Client: My target is a DUF1488 domain-containing protein from Alcaligenaceae: MSVNNIVINDNAVNDRSAHVIWFEAAAGERTIQAGVSWEVLRARFGAGVEEASLLDAYHGHRRTLHALAERKFRESHPLPVLLSSADFPSERAGR

My starting binder is a nanobody, numbered sequentially along its chain: ELQLVESGGGLVQAGGSLTVSCAASGFTGGMLFMGWSRQAPGKERELVAGIDFLGSITYADTVKGRFTISRDNAKNTLYLQMNSLKPEDTAMYYCARRVPDFRRNNLRDYWGQGTQVTVSG

A model of the two together, with the target as the first chain:
């Protein structure tokens, strides 16, 4: 048995009003609520415009997104933890 | 168990002030939205004030300038301070929280049982 008893739901919820995919991630012994913006999924994770494409991009990169959410949680405390464009250091020279 | 419990309602004279509170328990993540709605007899429930996950606050036009929504994260409590109350503010006041429902892959609103505010005069 793991020393960590956190139960993480693998599903994600698309929020059409906020343009965010919400998910659960672990941070140590806690379950945290996190999200990733549609903008990030499209710009950095290969999503297209369709809702199914956004969810596919999230699921295909879950490990990375969960790790980033945990890191952001540990650097600040507000929940839900939102991964937005500001959380991805730009390598966009000249924009 | 997820619970929202409103309190602080009562009878107040027109022009008076009242604060209602909403204590939450069982919610483990951040709230996507939290707010107050009201329902007067014979009328539809209407949103009065809300705070989204970015901290952005919205008020209904009918209460703007008179009502103030606030929260105390340490107590997991949402407040609505109501000033310059009018008989038209008489209603059952409900708090709500919106959270993801990961089992159903949708968003879900939780509501309290409400607290009655009655403005006489």
């Amino acid at each position: 048995m793991s020393v960590n008893n956190i139960v993480i739901n693998d599903n994600a919820v698309n929020d059409r009003s906020a343009h965010v995919i919400w998910f659960e991630a672990a941070a140590g012994e806690r379950t945290i609520q996190a999200g990733v913006s549609w903008e990030v999924l499209r710009a950095r994770f290969g999503a297209g415009v369709e809702e199914a494409s956004l969810l596919d991009a999230y699921h295909g990169h879950r490990r990375t997104l969960h790790a980033l959410a945990e890191r952001k949680f540990r650097e600040s405390h507000p929940l839900p933890v939102l991964l937005s464009s500001a959380d991805f250091p730009s390598e966009r020279a000249g924009r | 168990e997820l619970q929202l419990v409103e309190s602080g309602g009562g009878l107040v004279q027109a022009g008076g002030s009242l604060t209602v509170s909403c204590a939450a328990s069982g919610f483990t993540g951040g709230m996507l939205f939290m707010g107050w709605s009201r329902q007067a007899p014979g009328k539809e429930r209407e949103l009065v004030a809300g705070i989204d996950f970015l901290g952005s606050i919205t008020y209904a036009d009918t209460v703007k300038g008179r009502f103030t929504i606030s929260r105390d994260n340490a107590k997991n409590t949402l407040y609505l301070q109501m000033n310059s109350l009018k008989p038209e503010d008489t209603a059952m006041y409900y708090c709500a929280r919106r959270v993801p429902d990961f089992r159903r892959n949708n968003l879900r609103d939780y509501w309290g049982q409400g607290t009655q505010v009655t403005v006489s005069g």

Where does it sit?

Consultant: On target strands carrying Val13, Asp15, Trp22 and Gln33, and loops carrying Asn9, Asn11, Leu79 and Pro80. The binder contributes Gly30 and Leu32 from CDR1, Phe53 from CDR2, and Pro100, Phe102, Asn105 and Leu107 from CDR3. Every structure, and every verdict on binding, is computed rather than measured.

Client: Is the variant with G30N and F102M a stronger binder?

Consultant: No, it's predicted to be far weaker. Originally, Gly30's backbone hydrogen-bonds to target Gln33, while Phe102 lies against target Asn9, Val13, Trp22, Phe23 and Glu24. The variant has no reliable placement, possibly because it lacks that ring.

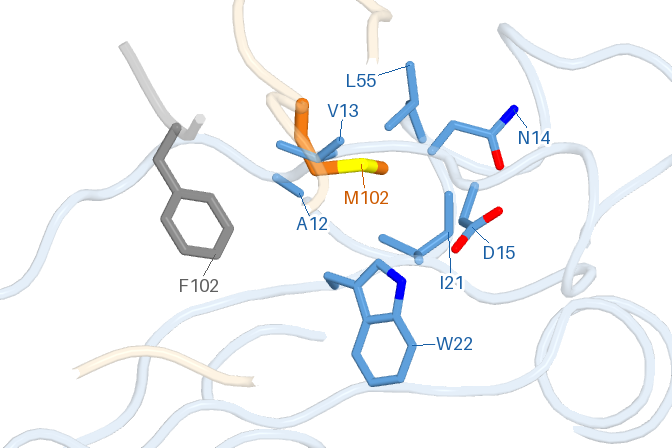
F102M overlaid on the earlier pose, with the old side chain gray, the new one orange and target residues, including Val13 and Trp22, blue. Each close-up shows one of several predicted models, with close polar atoms joined by dashes; the text follows the consensus of the predictions, so the two can differ.

Client: Weaker or stronger: the binder with G29F and R103Y?

Consultant: Weaker, by prediction. Position 29 trades a glancing contact with target Gln33 for one with Leu79. Tyr103 rests against target Asn9, which arginine only brushes. These contacts don't explain the decline.

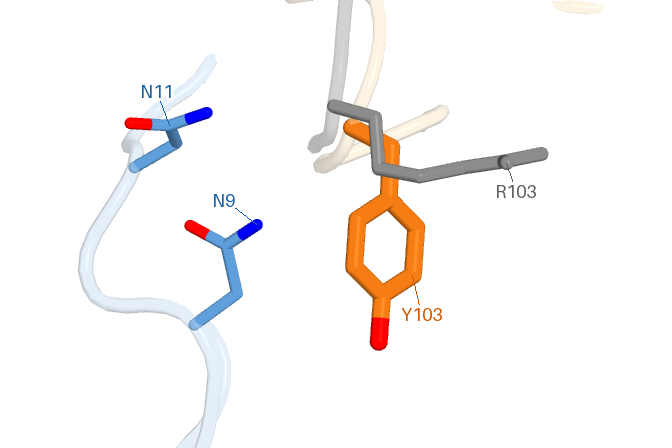
R103Y beside target Asn9 and Asn11.

Client: Do G30H and N106M weaken the interaction?

Consultant: No, the modelled interaction is essentially unaffected. His30 keeps the bond to target Gln33, adds one to Leu79's backbone and leans on Leu79 and Pro80. Met106, like asparagine, grazes target Val13. More contacts bring no net gain, so the start remains the current lead.

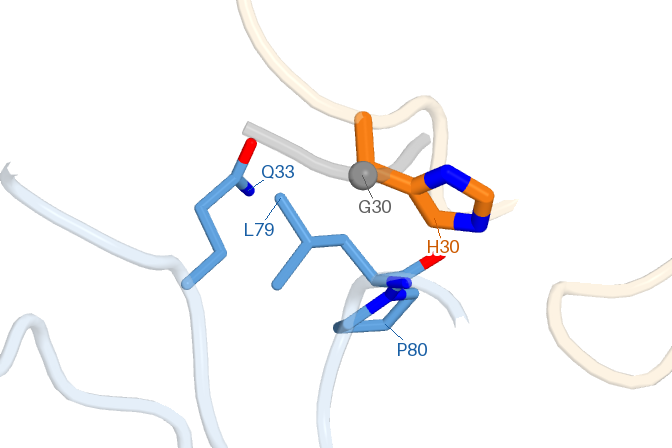
G30H with target Gln33, Leu79 and Pro80.

Client: Are M31F, L107P and R108Y harmful or helpful?

Consultant: Very harmful, the prediction suggests. Leu107 normally covers target Val13 and Asp15, whereas Met31 and Arg108 make little or no contact. No dependable pose emerges. Proline restricts the backbone and may distort CDR3, though it isn't tested alone.

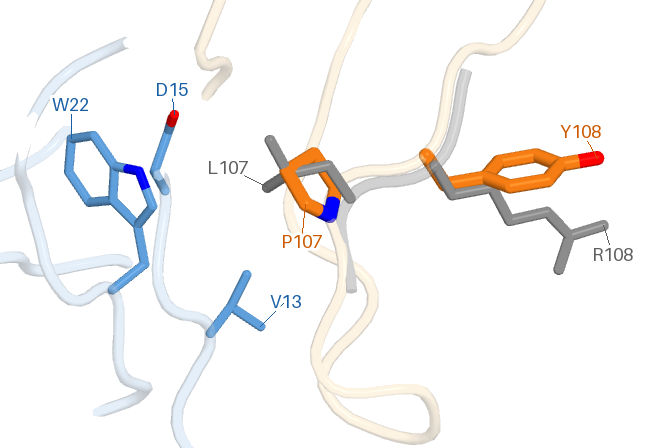
L107P and R108Y with target Val13, Asp15 and Trp22.

Client: Do G30T, F102L and N105T make a stronger binder?

Consultant: No, a far weaker one is expected. They alter the residue bonded to target Gln33, the ring against Trp22 and a contact with Asn11 all at once. The complex becomes too uncertain to read.

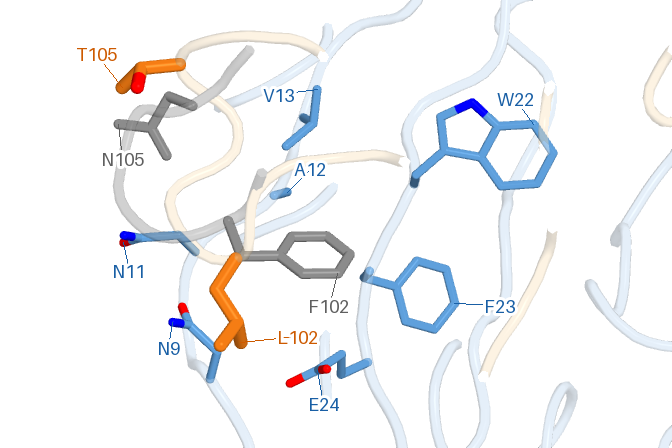
F102L and N105T overlaid on the earlier pose, near target Asn11, Val13 and Trp22.

Client: Weaker or stronger with T28H and F102W?

Consultant: Weaker, as computed. Position 28 has no stable contact either way. Trp102 keeps phenylalanine's partners and adds a hydrogen bond to target Glu24. Its larger ring may fit less comfortably, but the contacts don't show why.

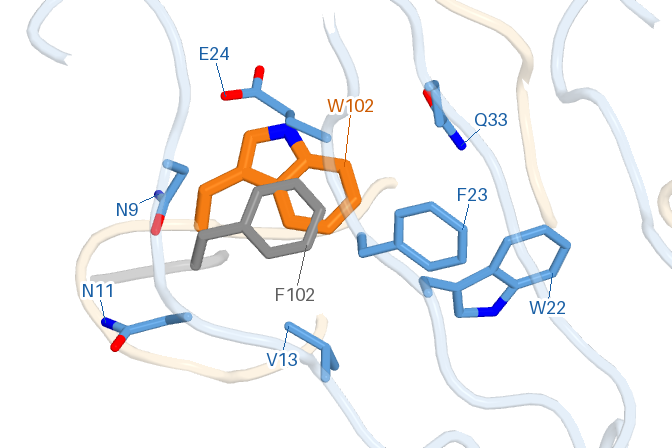
F102W among target Val13, Trp22, Phe23 and Glu24.

Client: Do P100I and N105G weaken the interaction?

Consultant: No, the predicted interaction tightens, making this the current lead. Where proline meets target Gln33, Ile100 meets Val13 and Trp22, plausible partners for a hydrophobic side chain. Gly105 only skims target Asn11. Binder Phe102 gains target Gln33, while binder Phe53 loses Ala18. Neither replacement can be credited alone.

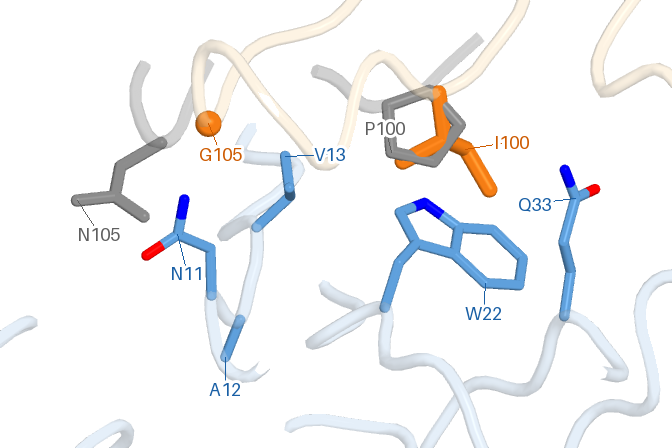
P100I and N105G with target Asn11, Val13, Trp22 and Gln33.

Client: Are F53Y, G105R and L107Y harmful or helpful?

Consultant: Harmful, going by the model. Tyr53 reaches target Ala18, Arg105 hydrogen-bonds to Asn11, and Tyr107 to Asp15. But position 107 gives up target Val13, and binder Phe102 loses its hold on Asn9, which may outweigh those gains.

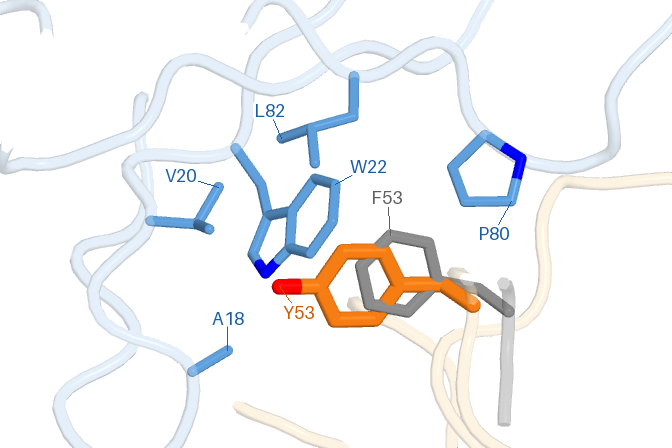
F53Y with target Ala18, Trp22, Pro80 and Leu82.

Client: Is the variant with N106R and L107P stronger?

Consultant: No, it's predicted to bind far more weakly, with no trustworthy pose. Asn106 hardly meets target Val13, while Leu107 sits against it, so proline is again the likelier cause.

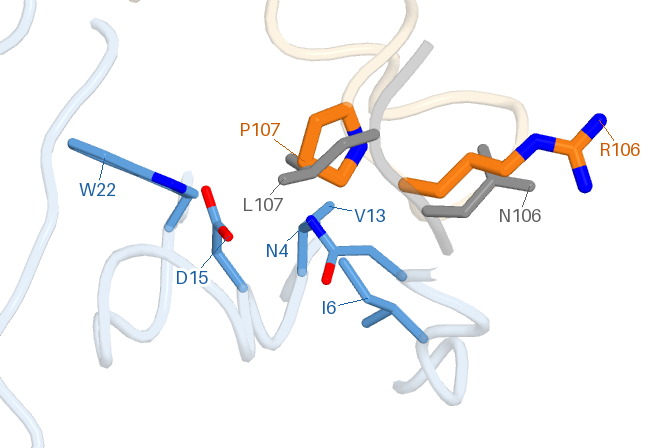
L107P and N106R with target Val13, Asp15 and Trp22.

Client: Weaker or stronger with G30Y, I100W and R103Y?

Consultant: Much weaker, by prediction. In the current lead, Gly30 and Arg103 bond through their backbones to target Gln33 and Asn11, and Ile100 meets Val13 and Trp22. Three new aromatic side chains may crowd the interface, but there's no reliable structure to check.

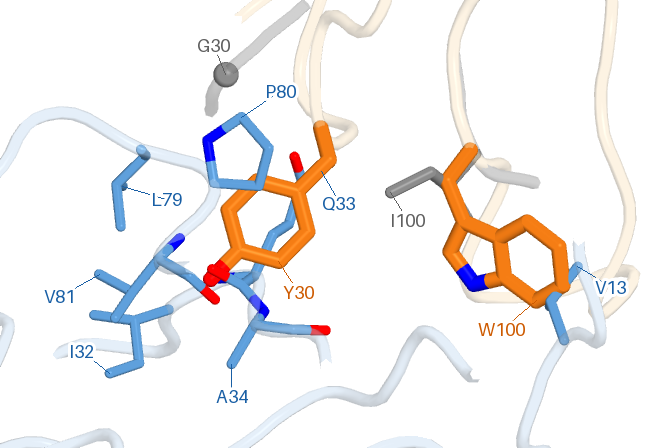
G30Y and I100W overlaid on the earlier pose, near target Val13, Gln33 and Pro80.

Client: Do M31Y, I100P and L107P weaken the interaction?

Consultant: Yes, severely in the model, which can't place the binder with confidence. Met31 is peripheral, but Ile100 and Leu107 both cover target Val13. The starting design accommodates Pro100, so suspicion falls more on Pro107.

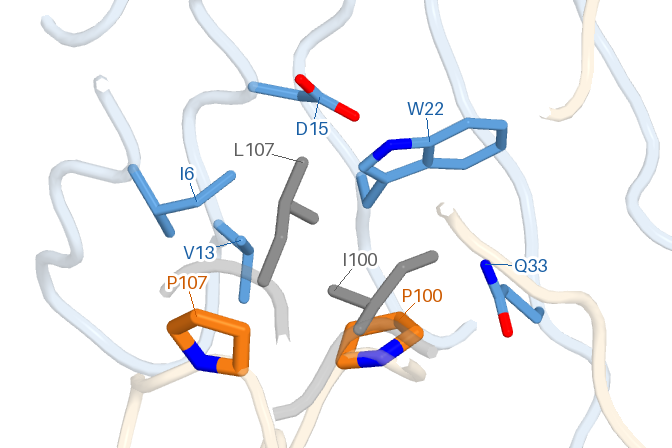
I100P and L107P with target Val13, Asp15 and Trp22.

Client: Are G29A, F53D and F102M harmful or helpful?

Consultant: Very harmful, as predicted here, leaving no clear pose. Gly29 makes little contact, but both phenylalanines touch target Trp22. Aspartate also brings a charge to a position facing target Pro80 and Leu82, probably a poor match for that nonpolar surface.

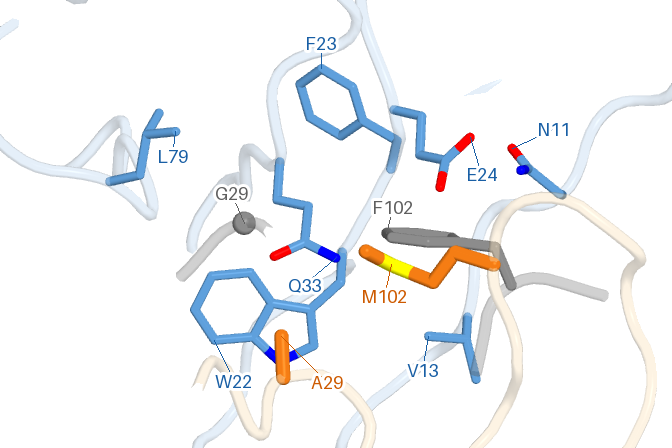
F102M and G29A with target Trp22, Gln33 and Leu79.

Client: Is the variant with R98S and R103Y stronger?

Consultant: No, computed binding is far weaker and the placement uncertain. Arg98 merely brushes target Ser17, and Arg103 bonds to target Asn11 through its backbone, so direct contacts don't explain a drop this large.

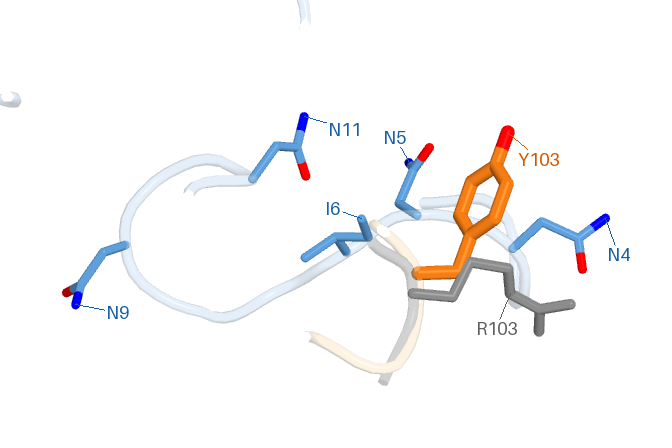
R103Y near target Ile6, Asn9 and Asn11.

Client: Weaker or stronger with L32H and D101N?

Consultant: Far weaker, in the prediction. Leu32 lies against target Trp22, but the more polar His32 finds no lasting partner. Position 101 still grazes target Val13. The binder shifts: its Met31 moves onto target Trp22, Gln33 and Pro80, its Phe53 loses Leu82, and its Phe102 loses Asn9 and Val13.

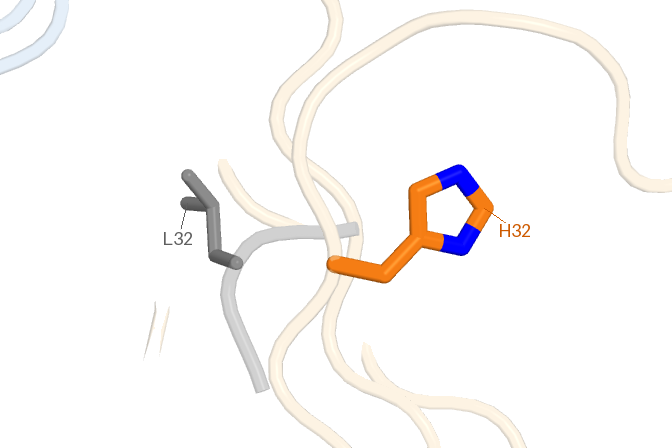
L32H with the old binder overlaid on the new pose and no target residue near enough to draw.

Client: Do M31F, I100P and L107P weaken the interaction?

Consultant: Yes, the expected weakening is large. Both aliphatic side chains against target Val13 are replaced again, and no credible pose results, as in every round containing Pro107.

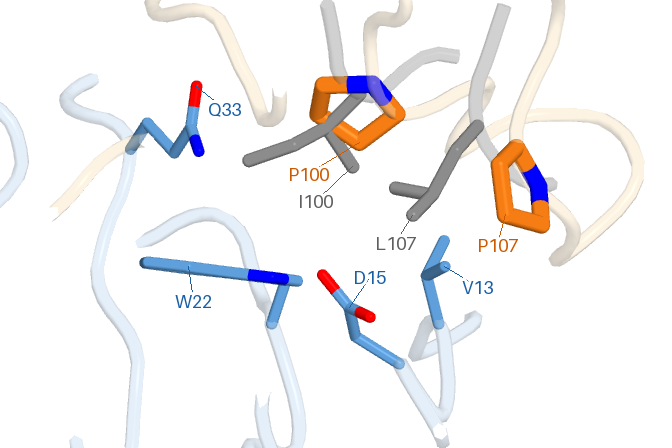
L107P and I100P with target Val13, Asp15, Trp22 and Gln33.

Client: Are G30W and N106L harmful or helpful?

Consultant: Very harmful, the model suggests. Trp30 presses against target Gln33 and Pro80 but lacks glycine's backbone bond, and binder Phe102 loses Gln33 too. Position 106 stays marginal, so the trouble plausibly lies around target Gln33.

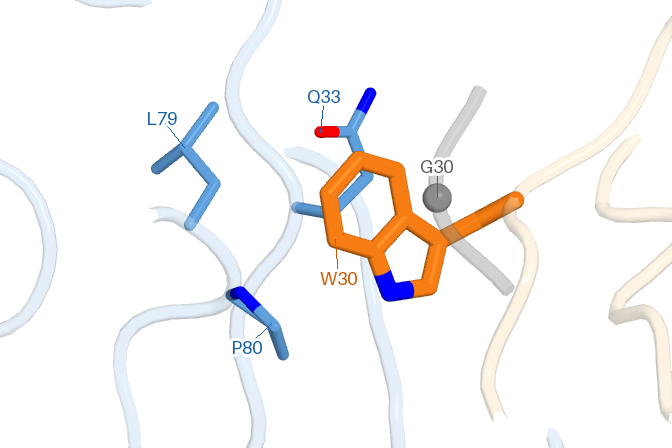
G30W with the old binder overlaid on the new pose, near target Gln33, Leu79 and Pro80.

Client: Is the variant with M31F and G105R stronger?

Consultant: Yes, it's predicted to be stronger and becomes the current lead. Phe31, like methionine, only skims target Leu79 and Pro80. Arg105 lies along target Asn11 and hydrogen-bonds to it, although binder Phe102 loses its bond to Asn9 and binder Leu107 leaves Val13. Arg105 also appears in an earlier losing round, so that new bond guarantees nothing.

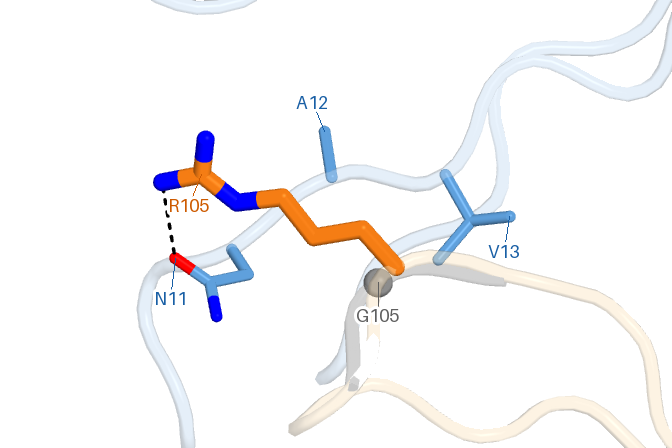
G105R with target Asn11, Ala12 and Val13.

Client: Weaker or stronger with L32Y, I100P and R105A?

Consultant: Stronger, as computed, so all three carry forward. Tyr32 keeps target Trp22, adds Pro80 and hydrogen-bonds to Gln33, as the bond from binder Gly30 disappears. A ring with a polar tip seems suited to this mixed surface, though the replacements share the credit. Pro100 retains target Val13 and Trp22, and Ala105 still touches Asn11 without arginine's hydrogen bond.

Elsewhere, the binder's Phe31 bonds backbone to backbone with target Leu79, its Arg103 backbone bonds to Asn11, its Leu107 regains Val13, and its Phe53 loses Pro80.

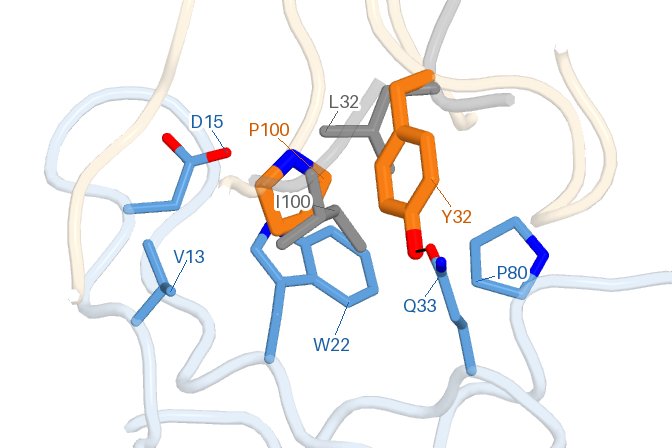
L32Y and I100P with target Val13, Trp22, Gln33 and Pro80.

Client: Do R103L and A105F weaken the interaction?

Consultant: Yes, the predicted interaction weakens. Leu103 loses the backbone bond to target Asn11, though binder Phe105 keeps contact there and Phe102 joins it. Binder Tyr32 loses its bond to target Gln33, and Phe102 its packing against Asn9 and Gln33, suggesting that the disturbance spreads.

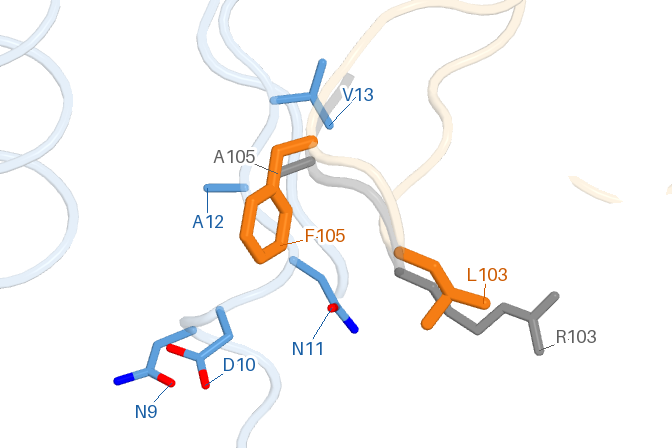
A105F and R103L with target Asn9, Asn11 and Val13.

Client: Which design is best overall?

Consultant: The one differing from the start by M31F, L32Y and N105A, with position 100 back at proline. Its predicted binding is far better, and its interface is confidently modelled: ELQLVESGGGLVQAGGSLTVSCAASGFTGGFYFMGWSRQAPGKERELVAGIDFLGSITYADTVKGRFTISRDNAKNTLYLQMNSLKPEDTAMYYCARRVPDFRRANLRDYWGQGTQVTVSG

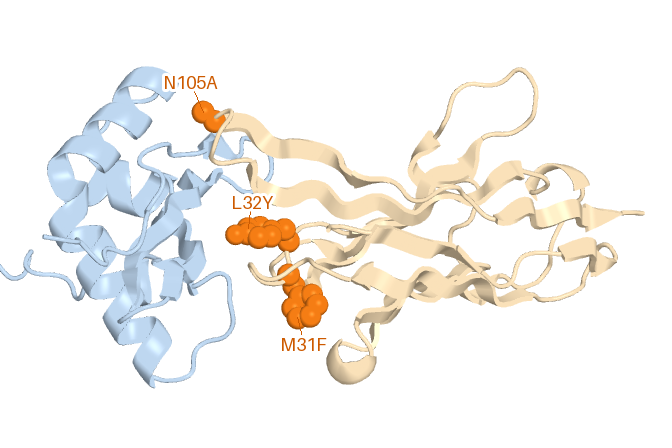
The whole final complex, with the target pale blue, the binder pale orange and side chains differing from the start as orange spheres.

Client: What does this target want from a binder?

Consultant: The predictions favor hydrophobic cover for target Val13 and Trp22: phenylalanine at binder positions 102 and 53, leucine at 107, and proline or isoleucine at 100, depending on the accompanying residues. Binder Tyr32 combines packing with a hydrogen bond to target Gln33. Around these, the backbones of binder Phe31 and Arg103 bond to target Leu79 and Asn11, and a small alanine suffices at 105.

They disfavor variants with proline at 107, replacements of Phe102, Phe53 or Arg103, histidine at 32, or tryptophan or tyrosine at 30. Each warning is an inference from combined replacements. Extra contacts alone are a poor guide, especially when existing ones are lost.